Nanobody variants against a Sphingomonas DUF6894 domain-containing protein

Target, a DUF6894 domain-containing protein from Sphingomonas: MPAYRFRLCTPDHHPHTAERRELPDLRQALIAGHSLARALLRHRNGRTPVRGSLDIEDDGDQPVARILLADLARQLS

Starting nanobody, numbered sequentially along the chain: QVQLVETGGGLVQPGGSLRLSCTASGYTSDGVLMNWVRQAPGKGLEWLSGIDVLLNSTYYVDSVKGRFTISRDNAKNTLYLQMNSLQPDDTAVYFCARDDLNTGPPEYSYWGQGTQVTVSS

In silico complex, binder last:
Amino acid sequence: MPAYRFRLCTPDHHPHTAERRELPDLRQALIAGHSLARALLRHRNGRTPVRGSLDIEDDGDQPVARILLADLARQLS
Amino acid sequence: QVQLVETGGGLVQPGGSLRLSCTASGYTSDGVLMNWVRQAPGKGLEWLSGIDVLLNSTYYVDSVKGRFTISRDNAKNTLYLQMNSLQPDDTAVYFCARDDLNTGPPEYSYWGQGTQVTVSS
Repeated sequence: MPAYRFRLCTPDHHPHTAERRELPDLRQALIAGHSLARALLRHRNGRTPVRGSLDIEDDGDQPVARILLADLARQLS
Repeated sequence: QVQLVETGGGLVQPGGSLRLSCTASGYTSDGVLMNWVRQAPGKGLEWLSGIDVLLNSTYYVDSVKGRFTISRDNAKNTLYLQMNSLQPDDTAVYFCARDDLNTGPPEYSYWGQGTQVTVSS
């Protein structure tokens, strides 16, 4: 089963530990990434915009997706 | 409730091209992934391509990169799949499918009826 890494990239601090999940395809990785990104935004108290992205990498460490947190937060408000 | 209708399938010779359309009706939310999925005869479902409607980002399985292009016309609420360099292995029923990214996976994926694509000489 393919593996994907989910890495939070923010200007405040790096490095964030990449979470690894085994998922059947990129579609499931995108669904999981959006769920994680929304959970991260939900845990904020709304005082500052989130700057950064949630990045998804495949087994070969190739970037396959980037979810921009500020854009996601703005369109959800 | 959301309804999805696929059109544009047909019979095409190897090396040919087709453009599939998927028209969505009913109310849709902002946070969706719109997908093209196919099912070849006697085989399981194969996800091909998706577009994140909110972020307008596109994604492809490796086997169709460079041959297939997903796009969307937001004003017409229509999803497209441009398929080039078609081969007999691309023969399948092609479905448009919607995943809701706001609420979690199991109960909210919507599927169209599918459109047949046949690649044969």

All structures, gains, losses and neutral effects described here were computed rather than measured.

The starting nanobody was the first template, the best design so far against which mutations were compared. The first design combined D52N in CDR2 with D99L in CDR3. D52 had hydrogen-bonded to target H34, while D99 had formed a salt bridge with target R27 and touched target I31. The pair was predicted to be strongly deleterious. No reliable binding pose emerged, so the loss could not be traced to either mutation.

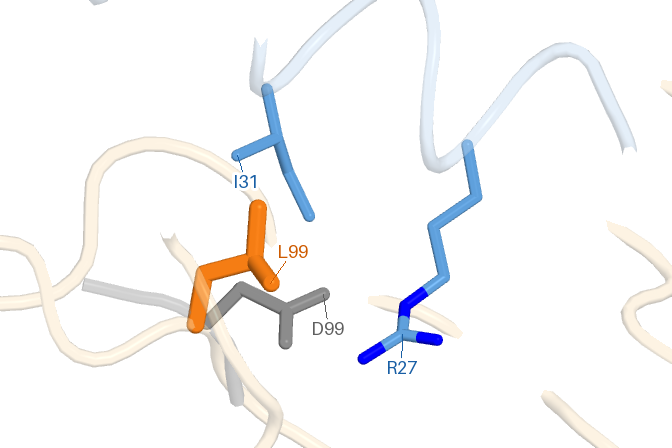
D99L laid onto the template's pose near target R27 and I31, with the old side chain gray, the new one orange and target residues blue. These views use one predicted model apiece and draw its polar contacts as dashes; the text follows the consensus of the predictions, so the two can differ.

D52F and L54Y replaced the same aspartate beside target H34 and a CDR2 leucine resting on target Q75. This design outperformed the template in silico and took its place. F52 lay against target L30 and H34, and Y54 stayed on Q75, although binder L33 lost target L30 and binder Y59 lost target L26. Aromatic packing on the helix may have helped, but the mutations were not separated.

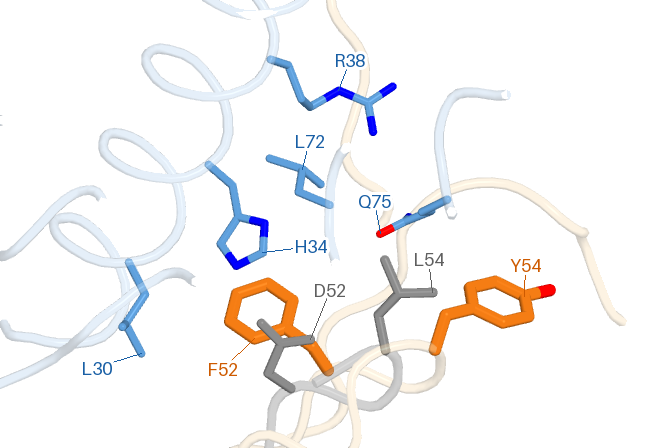
D52F and L54Y with target L30, H34, R38, L72 and Q75.

D99K reversed the charge of the residue contacting target R27 and I31. It was predicted to be neutral and was not kept. The nanobody adopted a different pose, with K99 only grazing target Q62, so the result did not show that lysine was tolerated beside R27.

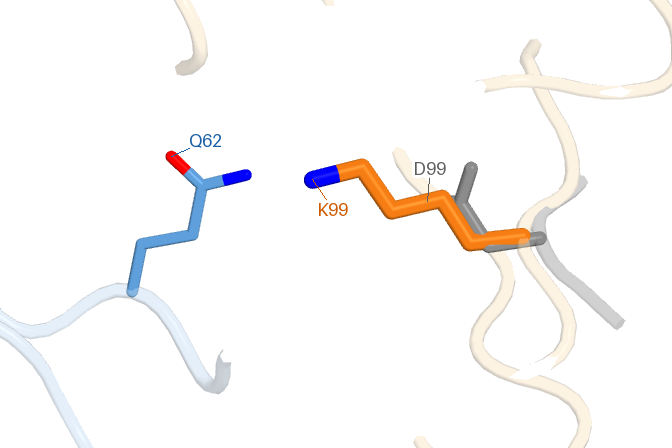
D99K near target Q62, with the old binder laid onto the new pose.

L33I and F52N altered a CDR1 leucine now touching target I31 and the ring covering target L30 and H34. A much weaker binder was expected, and the template stayed. The complex could not be modelled with confidence, possibly because two neighboring nonpolar contacts were disturbed together.

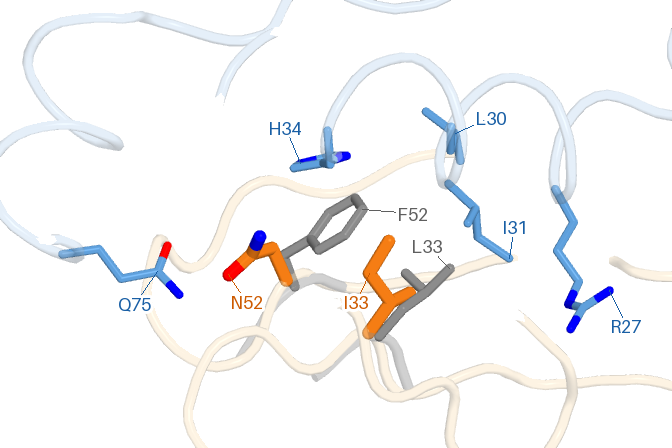
L33I and F52N with target R27, L30, I31, H34 and Q75.

Y59W enlarged a CDR2 aromatic that sat against target L30 and A65. The design underperformed badly in silico and was dropped. It had no dependable pose, and the indole may have been too bulky for this spot between helix and strand.

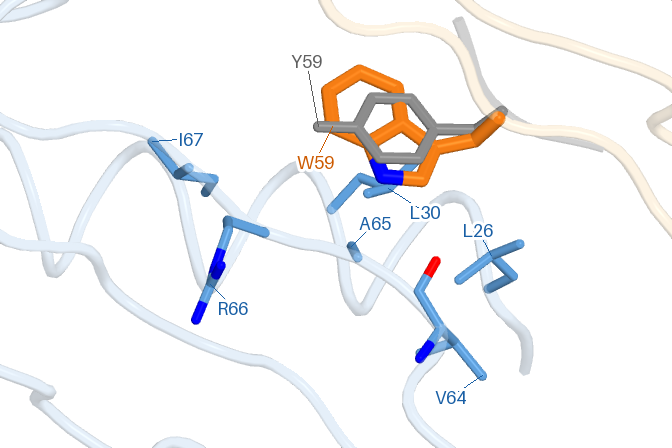
Y59W among target L26, L30 and V64 to I67.

D30L and T103W changed a CDR1 residue that brushed target Q75 and a CDR3 residue with no lasting target contact. Together they were predicted to be deleterious and were discarded. Neither new side chain engaged the target steadily, though binder L33 regained target L30. The contacts did not explain the loss.

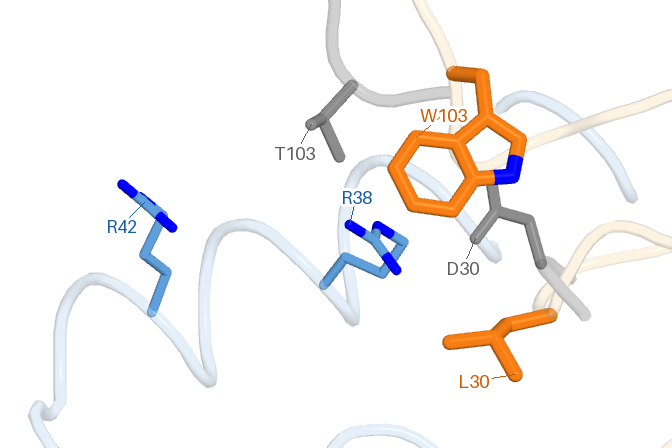
D30L and T103W with target R38 and R42.

G31D added a side chain at a CDR1 position without stable target contact, while Y54L restored leucine against target Q75. Expected to be a stronger binder, this design became the template. D31 formed a salt bridge with target R38, and L54 kept the Q75 contact. The new charge pair was a plausible cause, although it was not tested alone.

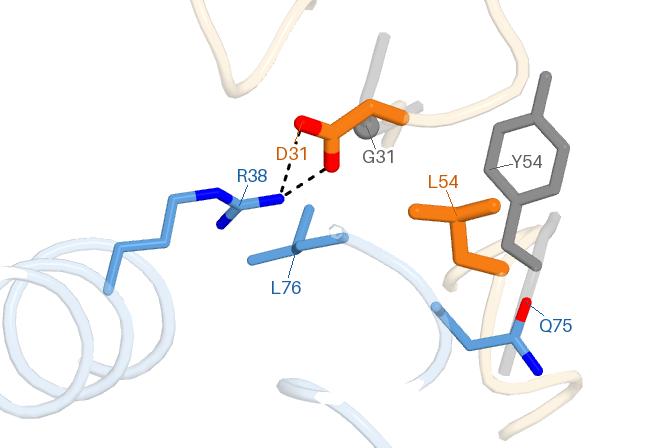
G31D and Y54L with target R38, Q75 and L76.

D99T removed the charge from the residue that paired with target R27 and leaned on target I31. The mutation was predicted to be beneficial and was carried forward. T99 hydrogen-bonded to R27, as now did binder N35 and the backbones of binder P106 and E107. A small neutral residue apparently let the arginine settle among several polar partners, outweighing the lost salt bridge.

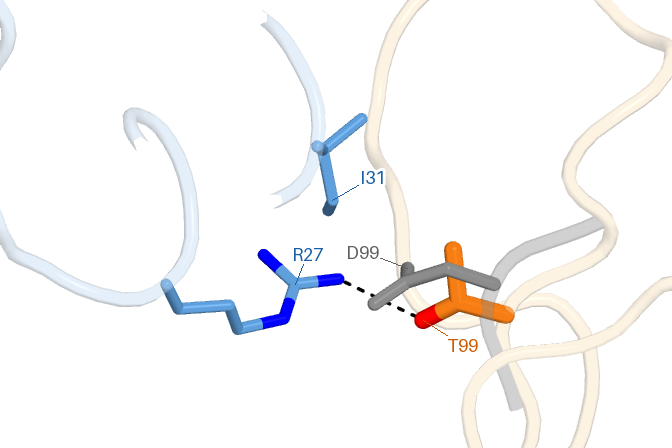
D99T beside target R27 and I31.

P105S replaced a CDR3 proline that had no persistent contact with the target. It outperformed the template in silico and was adopted. S105 only skimmed target I31, and the backbone bond from binder E107 to target R27 disappeared. These contacts did not account for the gain, which may have come from a more relaxed loop.

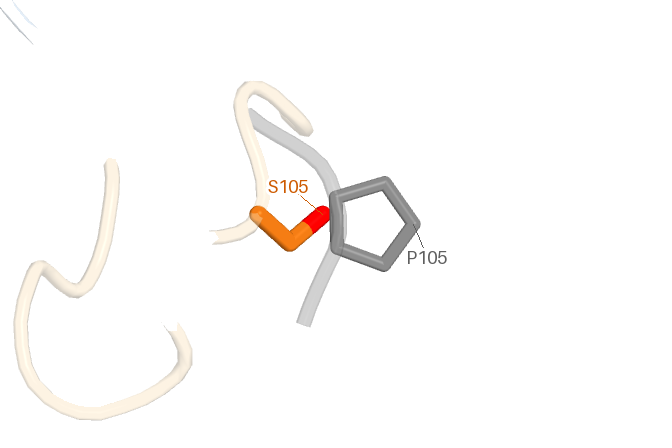
P105S, with no target residue close enough to be drawn.

S105G and P106L changed that serine near target I31 and a proline that touched target Q28 and bonded to target R27 through its backbone. The design was expected to bind more weakly and was set aside. L106 kept both contacts and reached I31, binder E107 regained its R27 bond, and G105 made no steady contact. Adding glycine while removing proline may have left the loop too flexible.

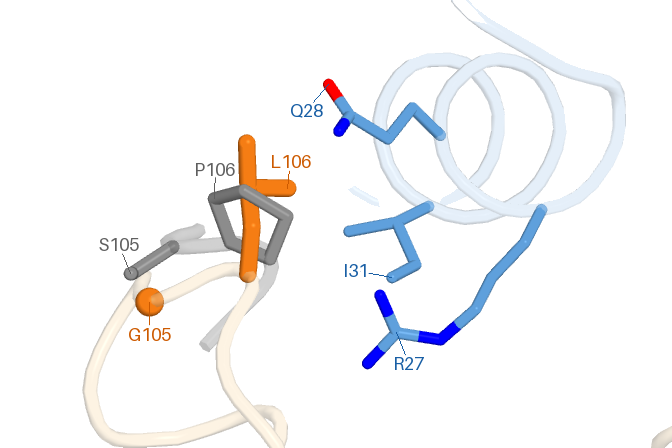
S105G and P106L with target R27, Q28 and I31.

F52L put an aliphatic side chain in place of the ring on target L30 and H34. It underperformed in silico, so phenylalanine stayed. L52 scarcely reached H34 and lost L30, although binder L101 gained contact with target I31. The patch seemed to need the ring's breadth as well as its hydrophobicity.

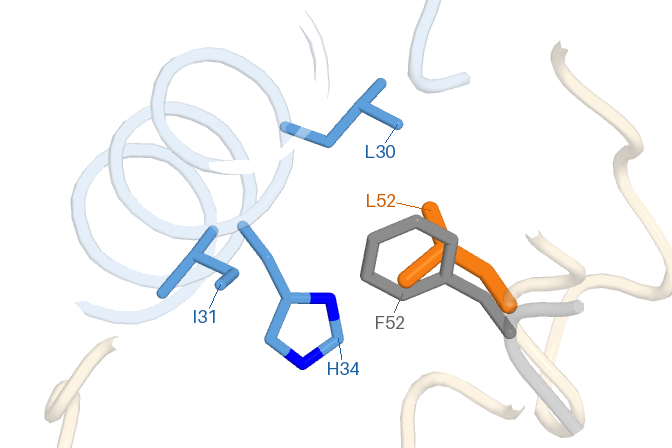
F52L facing target L30, I31 and H34.

T99N and N102R altered a hydrogen-bond partner of target R27 and a CDR3 residue at the fringe of target R38. The predicted effect was neutral, leaving the template unchanged. N99 bonded to R27 and touched target I31, binder N35 lost its R27 bond, and R102 remained marginal. Another small, neutral polar residue thus appeared acceptable at position 99.

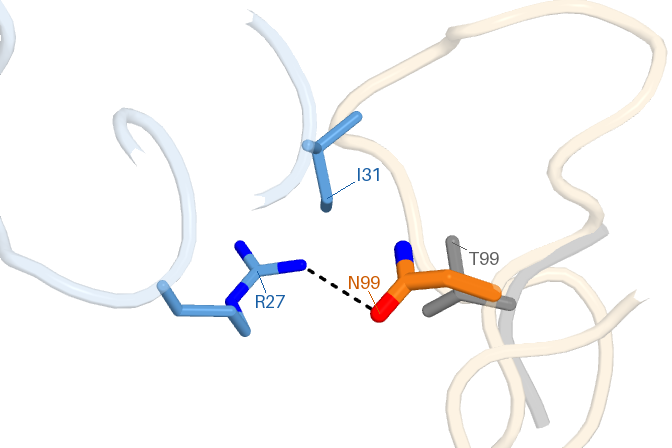
T99N beside target R27 and I31.

F52L was then paired with P106D, changing the ring on target L30 and H34 and the proline at target R27 and Q28. This combination was predicted to be highly deleterious and was not retained. L52 again hardly met H34, while D106 kept the proline's contacts and added a hydrogen bond to Q28. Binder D31, L54 and L101 also gained contacts. Since F52L alone had cost less, P106D probably added a penalty, perhaps through lost loop rigidity.

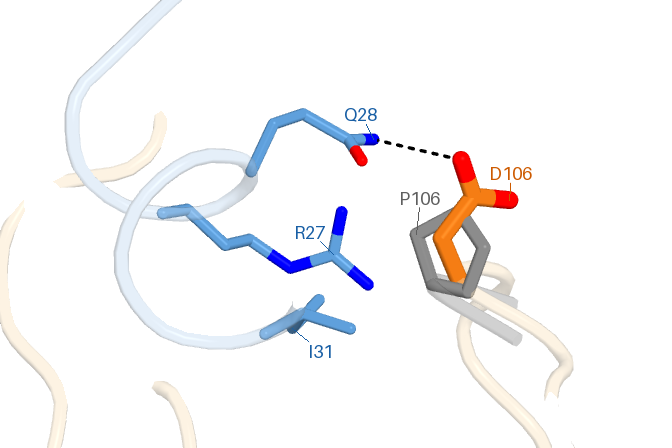
P106D with target R27, Q28 and I31.

L55F enlarged a CDR2 leucine nestled against target D71 and L72. The design was expected to be a far weaker binder, and leucine was kept. F55 contacted target H34, L72, Q75 and L76, while binder L54 lost Q75 and binder F52, Y59 and L101 picked up contacts. The ring may have pushed the interface into a poorer fit despite touching more of the target.

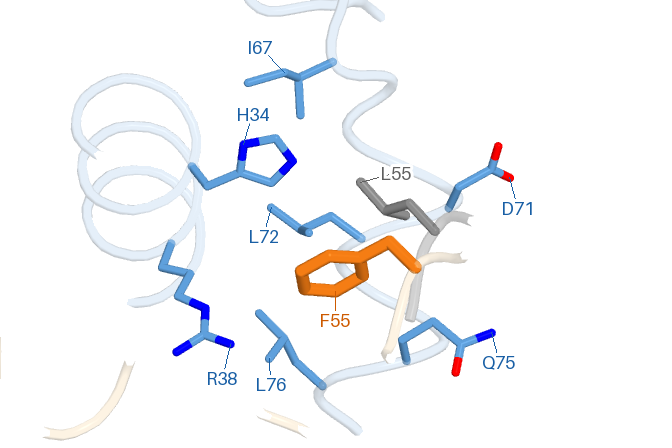
L55F among target H34, D71, L72, Q75 and L76.

D31V and P106W replaced the salt-bridge partner of target R38 and the proline contacting target R27 and Q28. The design underperformed severely in silico and went no further. No trustworthy pose was found. Loss of the charge pair, crowding by tryptophan or both could have been responsible.

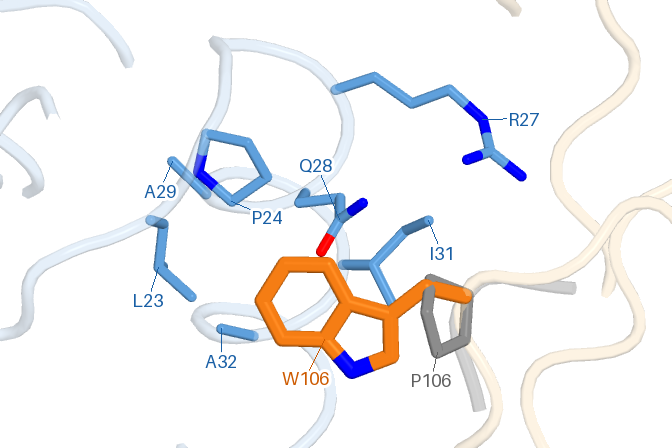
P106W laid onto the template's pose near target R27, Q28 and I31.

L55A and G104L shortened the leucine on target D71 and L72 and enlarged a CDR3 glycine lightly touching target I31 and S35. Much weaker binding was predicted, and neither mutation was kept. A55 only grazed target H34 and L72, and L104 found no stable partner, though binder F52 gained target I31. Lost packing or an altered loop shape may have contributed.

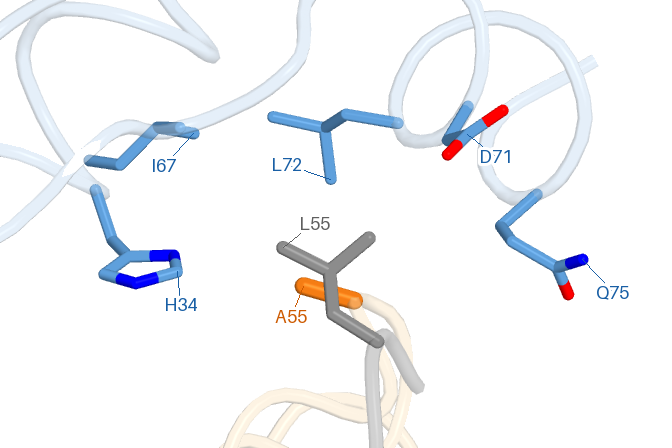
L55A with target H34, I67, D71, L72 and Q75.

L54N and N102W changed the leucine on target Q75 and the asparagine skirting target R38. The pair was predicted to be deleterious, so the template stood. N54 stayed against Q75 and hydrogen-bonded to it, W102 remained peripheral, and binder W47 gained target L30. The contacts offered no clear explanation, though the new bond may not have repaid the cost of taking an amide out of water.

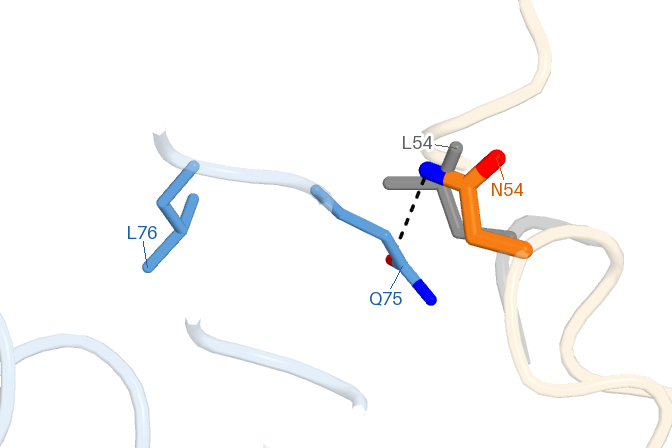
L54N beside target Q75 and L76.

F52N alone placed a small amide where the ring had covered target L30 and H34. It underperformed in silico and was not adopted. N52 made only glancing contact with H34. Binder L33 lost target I31 and binder N35 lost target R27, while binder T99 and L101 gained I31. As with leucine, the missing aromatic surface was the likely cause.

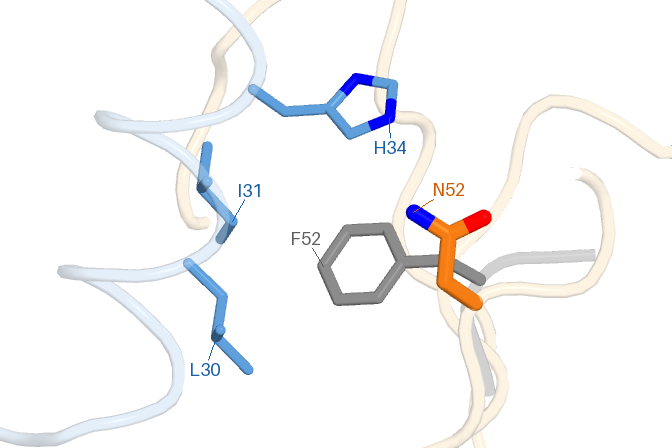
F52N facing target L30, I31 and H34.

The best design overall carried G31D, D52F, D99T and P105S and was expected to be a far stronger binder than the starting nanobody, with a confidently modelled interface.

Its sequence: QVQLVETGGGLVQPGGSLRLSCTASGYTSDDVLMNWVRQAPGKGLEWLSGIFVLLNSTYYVDSVKGRFTISRDNAKNTLYLQMNSLQPDDTAVYFCARTDLNTGSPEYSYWGQGTQVTVSS

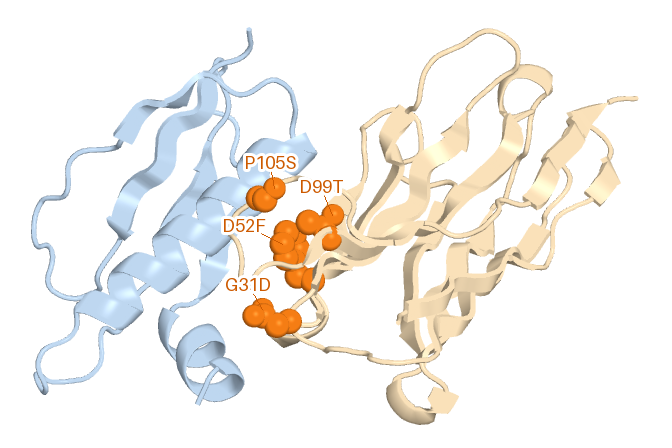
The final complex, with the target pale blue, the binder pale orange and side chains that differ from the start as orange spheres.

The predictions favored a binder that covered the target's helical patch at L30, I31 and H34 and satisfied the arginines on either side. On the binder, this meant an aromatic F52 flanked by L33 and Y59, with framework W47 on target L26 and R27. An acidic D31 faced target R38. Target R27 was best served by a small, neutral polar residue at binder position 99, supported by binder N35, Y108 and the P106 backbone, and serine was preferred to proline at position 105. Leucines at binder positions 54 and 55 suited the target helix bearing D71, L72 and Q75.

The predictions disfavored losing the ring at binder position 52 or enlarging positions 55 and 59. Designs that replaced P106, shortened L55 or added large hydrophobic residues at the rim also underperformed, although those changes were only tested alongside others. Extra contacts alone were a poor guide to predicted affinity.